# Variants of a minibinder against a Chloroflexota protein

The target is the pyridoxamine 5'-phosphate oxidase N-terminal domain-containing protein from Chloroflexota.

Target sequence: MISGCTGNRTGMTEEVRRFLQKPLIARLSTVDKDGYPHTVPVWFDLDGDDVIFISVRDTLKIGHIQANPKGSVSIGGQNEDGGGYLIKGQLSIEEDPGDVWMKRLIYRYESGADAERDVASWAELDIVLIRLRPSRIVKVA

Starting minibinder: QYPDEEGMTEEERYYFRRFLEQVRKLIRLLRRRFIAAGVPPGELTDAIVRAVMRKALLFNDRISPATIRMLIQ

Predicted starting complex, target first:
Amino acid sequence: MISGCTGNRTGMTEEVRRFLQKPLIARLSTVDKDGYPHTVPVWFDLDGDDVIFISVRDTLKIGHIQANPKGSVSIGGQNEDGGGYLIKGQLSIEEDPGDVWMKRLIYRYESGADAERDVASWAELDIVLIRLRPSRIVKVA
Amino acid sequence: QYPDEEGMTEEERYYFRRFLEQVRKLIRLLRRRFIAAGVPPGELTDAIVRAVMRKALLFNDRISPATIRMLIQ
């Protein structure tokens, strides 16, 4: 059996991965207690084949994920983006020891003095990671 | 009551109020840093509002400058 993987066999192909290097605003959907989608804008980055987000712990989306881990994210889709993808999968909540992912996401979307200020001021907030483990990736633009 | 609470369900208001505790913490931290950076007293509120609003997308799906100004008071 051949176990090697050239690119992203689970749908995270090189094409998709290249597109997701752009620091676009993602739209993350969680399922609320009444079964409705709850969709909000978020920053994102990749951790291997997984998609990582940050959030303050005490928000509706965290409560939704704890009750129902199914979710999706839409990224891109505007003409200037050059593409767009819908990623469906399982969501989970993780701690971010050392604020490693918080800092990575800040520097991905900000730079210079703004980024340094935000790193310092957010270190005292109760920020957690949201991890999306993809089960399906669909090109939508 | 806060402007952003209009139309919220009981559950939405509960999580929103808990989120606002983090915003209060952020406001205190930003105030200290802006003062240390020499931002004049008359400009502090607007600077704090701008800094919080720049990150609203990360922290909550609903917060407005009006609510932030009420928290600063």

All structures and binding outcomes here are computed, by a model that judges predicted interfaces, and none is measured.

1. Leu26Ile, in the binder's first helix, ranks about level with the starting design, which remains the template. Either isomer rests against target Leu125, so this hydrophobic contact appears to tolerate different branching. Binder Glu11 loses a salt bridge and Lys25 a hydrogen bond, at no evident net cost.

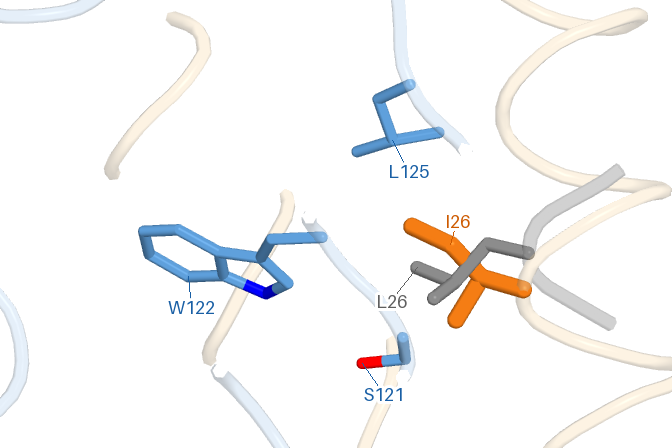
Leu26Ile beside target Ser121, Trp122 and Leu125, with the old side chain gray, the new one orange and target residues blue. Here and below, any dashes link polar atoms that lie close in one sampled model; only those that persist from model to model count as bonds in the text.

2. Leu58Ala, in the second helix, gives a better predicted binder and becomes the template. Leucine lies against target Trp43, Ile54 and Trp122, whereas alanine only grazes target Val42. The lost contacts do not explain the gain, though a smaller side chain may let the helix settle closer.

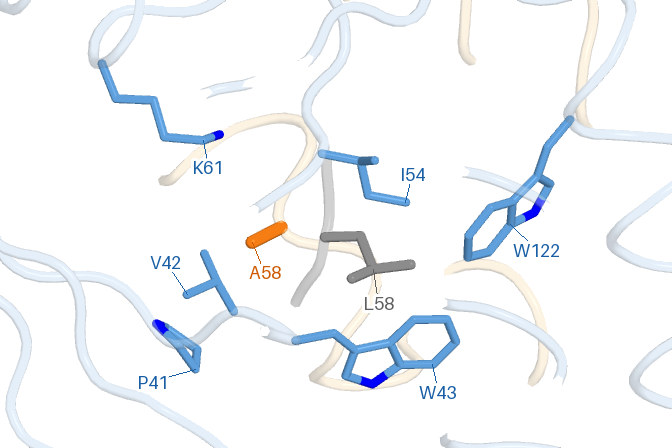
Leu58Ala among target Val42, Trp43, Ile54 and Trp122.

3. Arg18Tyr ranks far worse. This first-helix arginine forms a salt bridge with target Asp58. Tyrosine still touches that residue and hydrogen-bonds to target Asp126, and new hydrogen bonds appear elsewhere, but these seem a poor exchange for the charge pair.

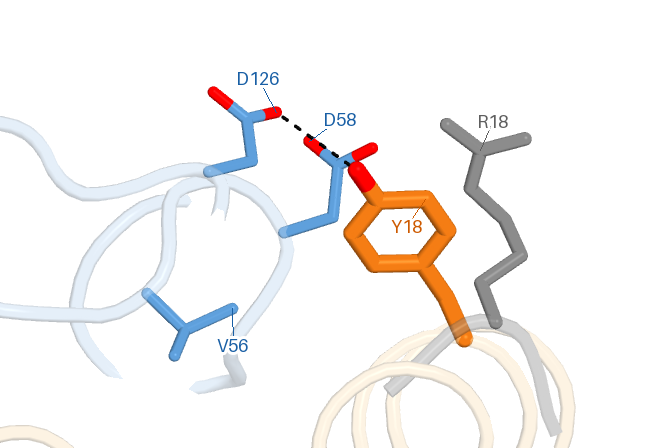
Arg18Tyr with target Val56, Asp58 and Asp126.

4. Leu29Ile leaves the ranking essentially unchanged and is not kept. Both side chains reach from the first helix to target Ser121 and Glu124, a surface that seems indifferent to the shape of the isomer.

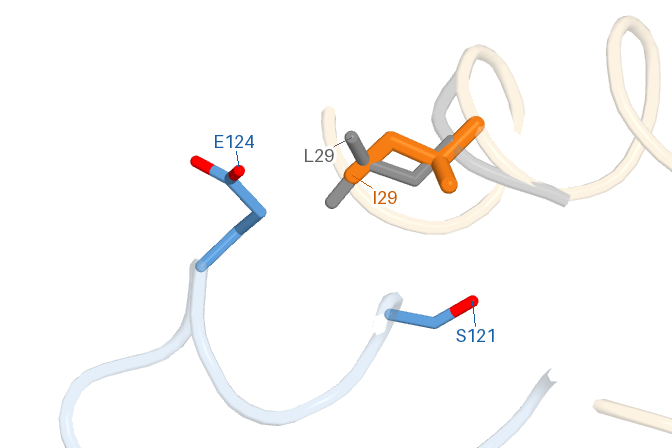
Leu29Ile next to target Ser121 and Glu124.

5. Arg18Met is a far poorer predicted binder. Methionine is long and flexible but uncharged, and it hardly reaches target Asp58. As with tyrosine, the salt bridge disappears and binder Phe59 loses contact with target Ile127. Together the two mutants suggest that the position needs its positive charge.

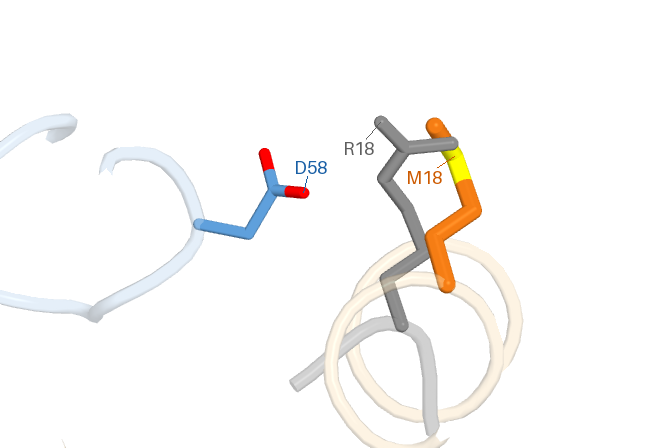
Arg18Met and target Asp58.

6. Gln22Arg ranks far worse than the template. Glutamine, in the first helix, lies against target Val56 and hydrogen-bonds to the backbone of target Asp126. The mutant cannot be placed reliably on the target, so its contacts are unknown; the longer, charged side chain may simply not fit.

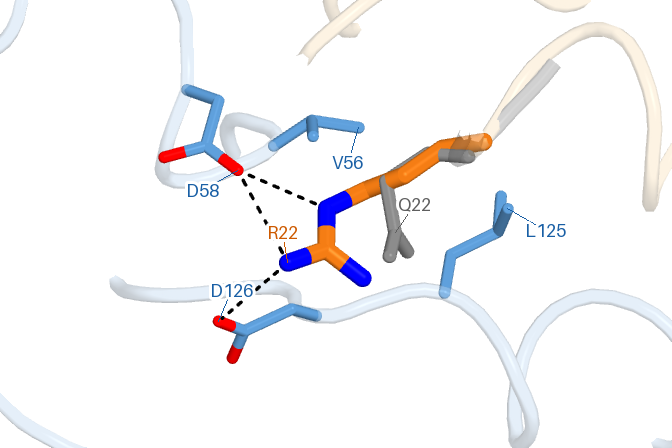
Gln22Arg near target Val56, Asp58, Leu125 and Asp126.

7. Lys55Phe ranks far better and is carried forward. In the starting design this second-helix lysine pairs with target Glu110 and Asp118, but in the current template it has no consistent partner. Phenylalanine settles against target Val56, Trp122 and Leu125. The likely benefit is that a broad nonpolar ring now covers a hydrophobic patch ill suited to a charged side chain.

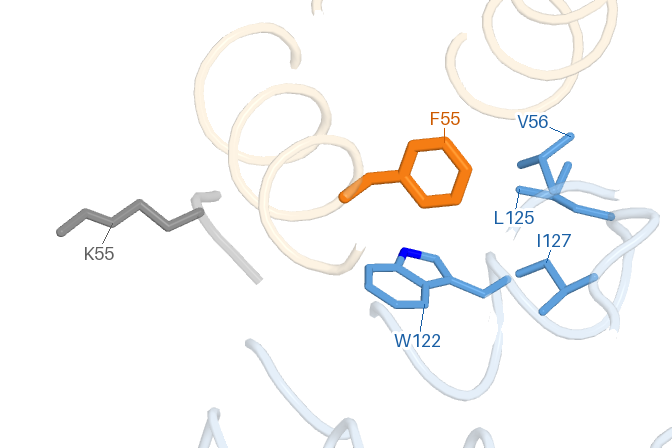
Lys55Phe with target Val56, Trp122, Leu125 and Ile127, the old binder laid onto the new pose.

8. Tyr15Lys+Leu57Glu makes no appreciable difference to the ranking, and the template stands. In the first helix, tyrosine spans target Asp58, Thr59 and Leu60, of which lysine keeps only Leu60. In the second, glutamate meets target Ile25, replacing leucine's faint contacts with target Pro41, Val42 and Trp43. The changes may each be neutral, or they may offset one another.

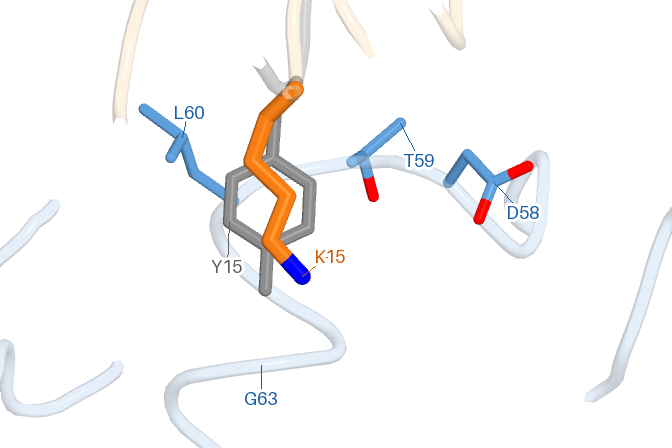
Tyr15Lys alongside target Asp58, Thr59 and Leu60.

9. Arg33Leu+Phe59Val is a better predicted binder and the new template. Binder Leu33, in the first helix, keeps arginine's contact with target Arg117 but not with Ala120, and may relieve repulsion between two positive side chains. Binder Val59, in the second, gives up target Val56 and Trp122 while retaining Ile54, Ser55 and a backbone hydrogen bond to Lys61. Its smaller size could leave more room for binder Phe55, but neither change can be credited alone.

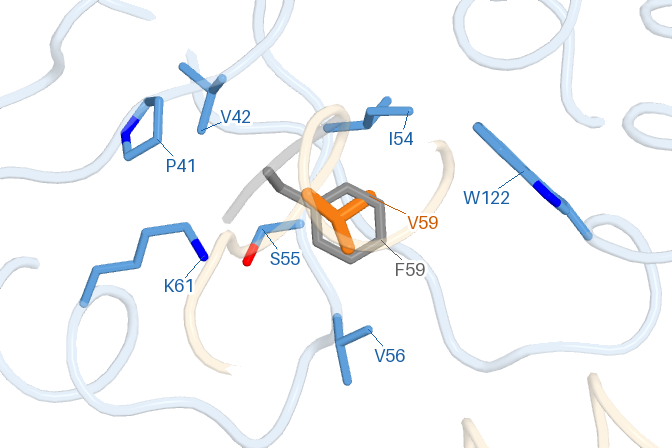
Phe59Val amid target Ile54, Ser55, Val56, Lys61 and Trp122.

10. With Phe19Val+Phe55Val, the design ranks far worse. Binder position 19, in the first helix, trades target Val56 for Thr59, while position 55 keeps target Trp122 but loses Val56 and Leu125. Binder Lys25 and Leu26 also part from target Leu125. Uncovering the hydrophobic patch is a plausible cause, although the share of each change is unknown.

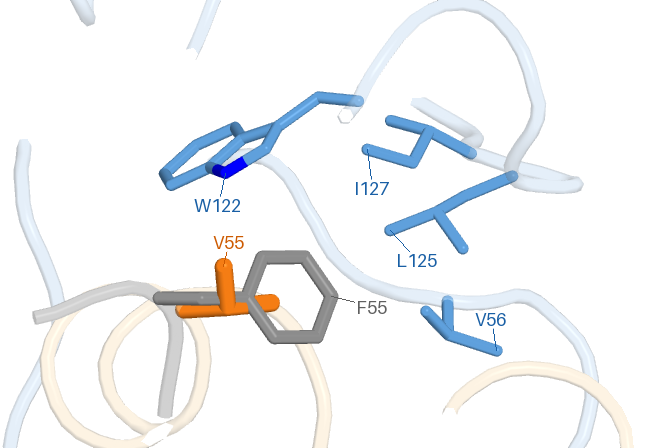
Phe55Val with target Val56, Trp122, Leu125 and Ile127.

11. Gln22Leu+Phe34Gln yields a poorer predicted binder. Leucine makes nonpolar contact with target Val56 and Leu125, but its side chain cannot hydrogen-bond to the backbone of target Asp126. Further along the first helix, glutamine only brushes target Arg117, where the phenylalanine rested. Either loss could account for the result.

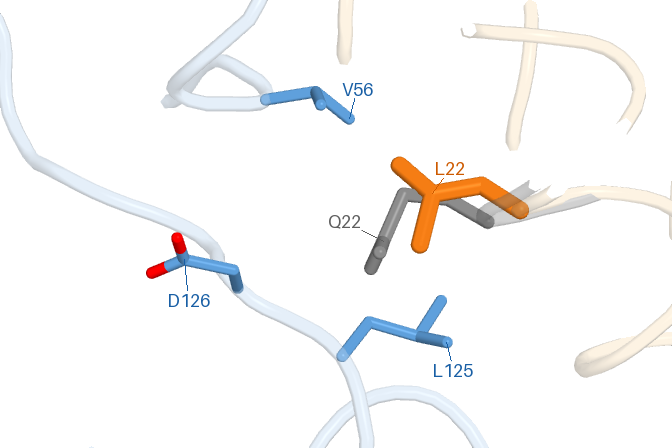
Gln22Leu beside target Val56, Leu125 and Asp126.

12. Leu30His ranks on a par with the template and is not adopted. This first-helix leucine leans on target Arg117, whereas histidine hydrogen-bonds to target Asp118 and Ser121. The new bonds may merely repay the cost of taking polar groups out of water, along with the loss of the bond from binder Lys25 to the backbone of target Glu124.

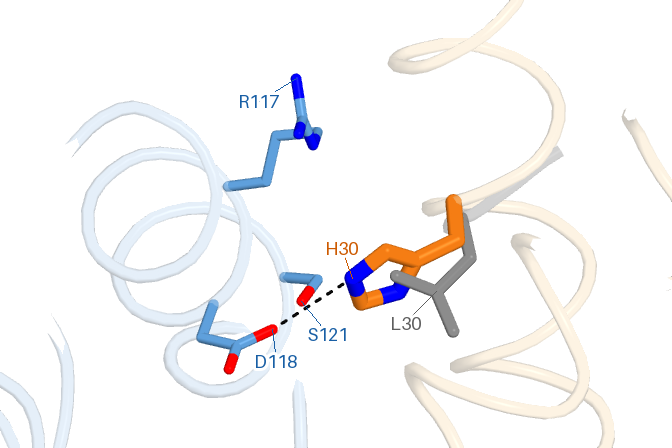
Leu30His with target Arg117, Asp118 and Ser121.

13. Phe55Ile ranks worse. Like valine, isoleucine touches target Trp122 but misses Val56 and Leu125. Since this change is made alone, it suggests that hydrophobicity is not enough at binder position 55 and that the reach of the ring matters.

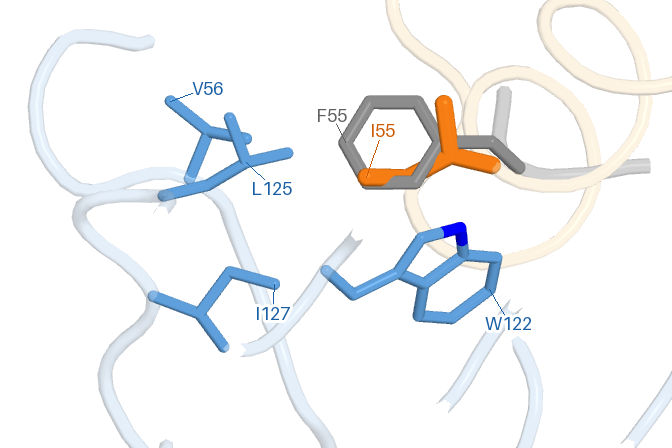
Phe55Ile near target Val56, Trp122, Leu125 and Ile127.

14. Arg54Lys is neither a better nor a poorer predicted binder, so arginine stays. From the second helix, lysine preserves the contact with target Trp43 and the salt bridge to target Glu110. It adds a bridge to target Asp114 but also approaches the positive target Arg117, and these effects may cancel.

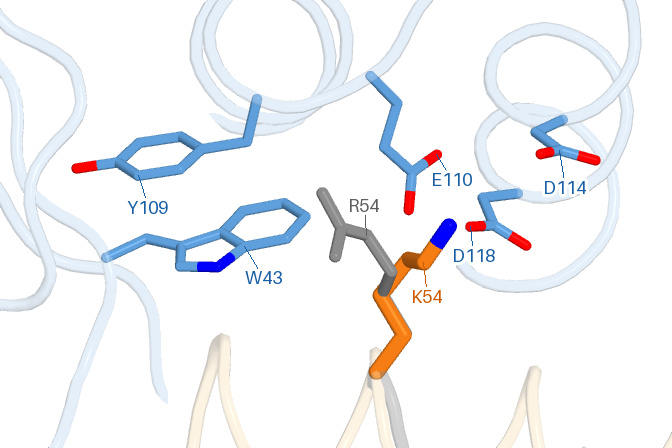
Arg54Lys among target Trp43, Tyr109, Glu110, Asp114 and Asp118.

15. Glu12Leu is a much poorer predicted binder. Glutamate, early in the first helix, lies against target Leu60. Leucine finds no lasting contact, the binder shifts on the target, and neighboring binder Glu11 also loses target Leu60. These modest contacts do not readily explain so large a drop, but the glutamate may help set the binder's orientation.

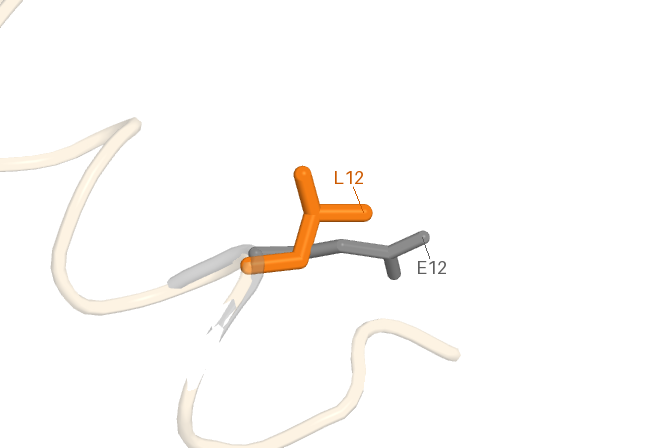
Glu12Leu, with the old binder laid onto the new pose and no target residue near enough to draw.

16. Arg18Phe+Ala58Tyr ranks worse than the template. Phenylalanine touches target Asp58 without a salt bridge. In the template, binder Ala58 sits against target Trp43 and Trp122 and shares a backbone-to-backbone hydrogen bond with Trp43; tyrosine still touches Trp43 but loses the bond and Trp122. The result fits a preference for charge at binder position 18 and small size at 58, without separating the two.

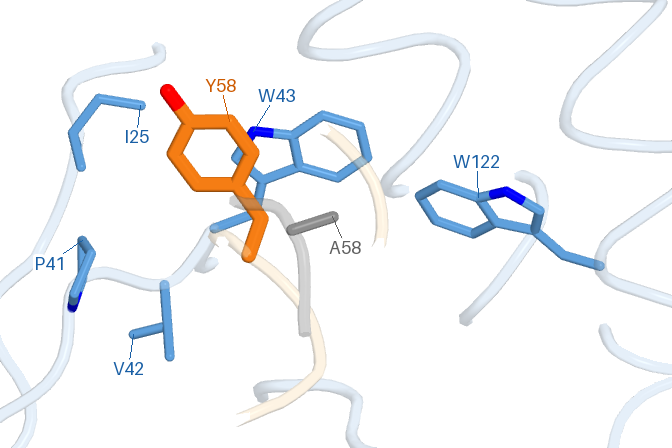
Ala58Tyr with target Ile25, Pro41, Val42, Trp43 and Trp122.

17. Asn60Gly, in the loop after the second helix, ranks better and is kept. Asparagine makes only glancing contact with target Lys61, whereas glycine hydrogen-bonds to it through the binder's backbone. Glycine's wider range of backbone angles probably helps the loop adopt the geometry for this bond.

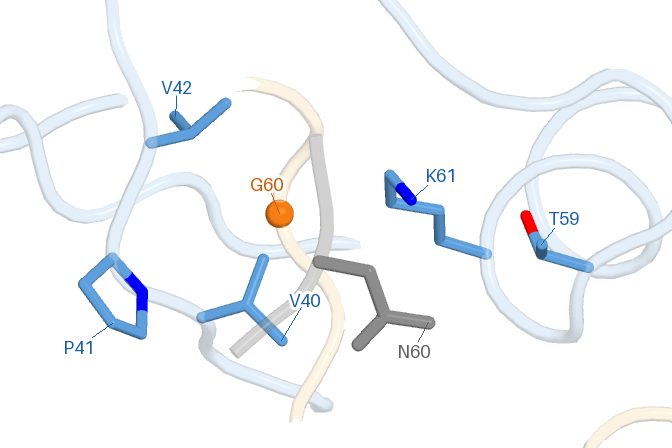
Asn60Gly near target Val40, Pro41, Val42, Thr59 and Lys61.

The best design overall is Arg33Leu+Lys55Phe+Leu58Ala+Phe59Val+Asn60Gly. It ranks far better than the starting design, and its interface is predicted with confidence.

Final minibinder: QYPDEEGMTEEERYYFRRFLEQVRKLIRLLRRLFIAAGVPPGELTDAIVRAVMRFALAVGDRISPATIRMLIQ

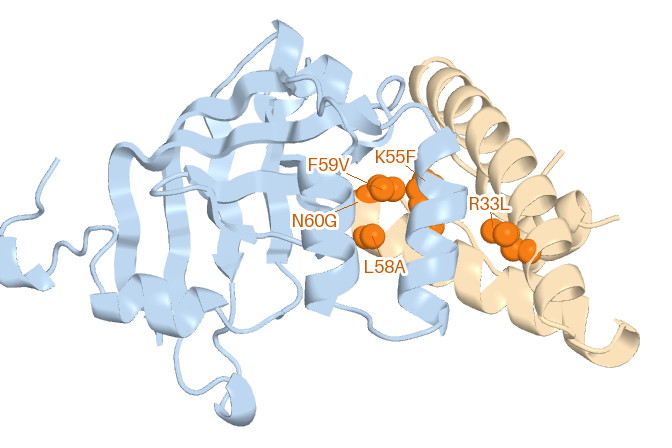
The whole final complex, with the target pale blue, the binder pale orange and the side chains that differ from the start as orange spheres.

The predictions favor a binder that covers the target's hydrophobic patch of Val56, Trp122 and Leu125 with a large ring, here binder Phe55, flanked by nonpolar side chains at binder positions 19 and 26. Around this core they favor specific polar partners: binder Arg18 for target Asp58, and binder Gln22 for the backbone of target Asp126. At binder position 54, arginine and lysine serve about equally against target Glu110.

Where the binder's backbone approaches target Trp43 and Lys61, small residues are preferred, with alanine at binder position 58 and glycine at 60. Binder Val59 and Leu33 are favored as a pair, while positions 26, 29 and 30 tolerate the alternatives tried. The changes to avoid in the binder, according to the model, are removing the charge at 18, putting arginine at 22 or leucine at 12, exchanging the ring at 55 for a smaller branched side chain, and restoring bulk at 58.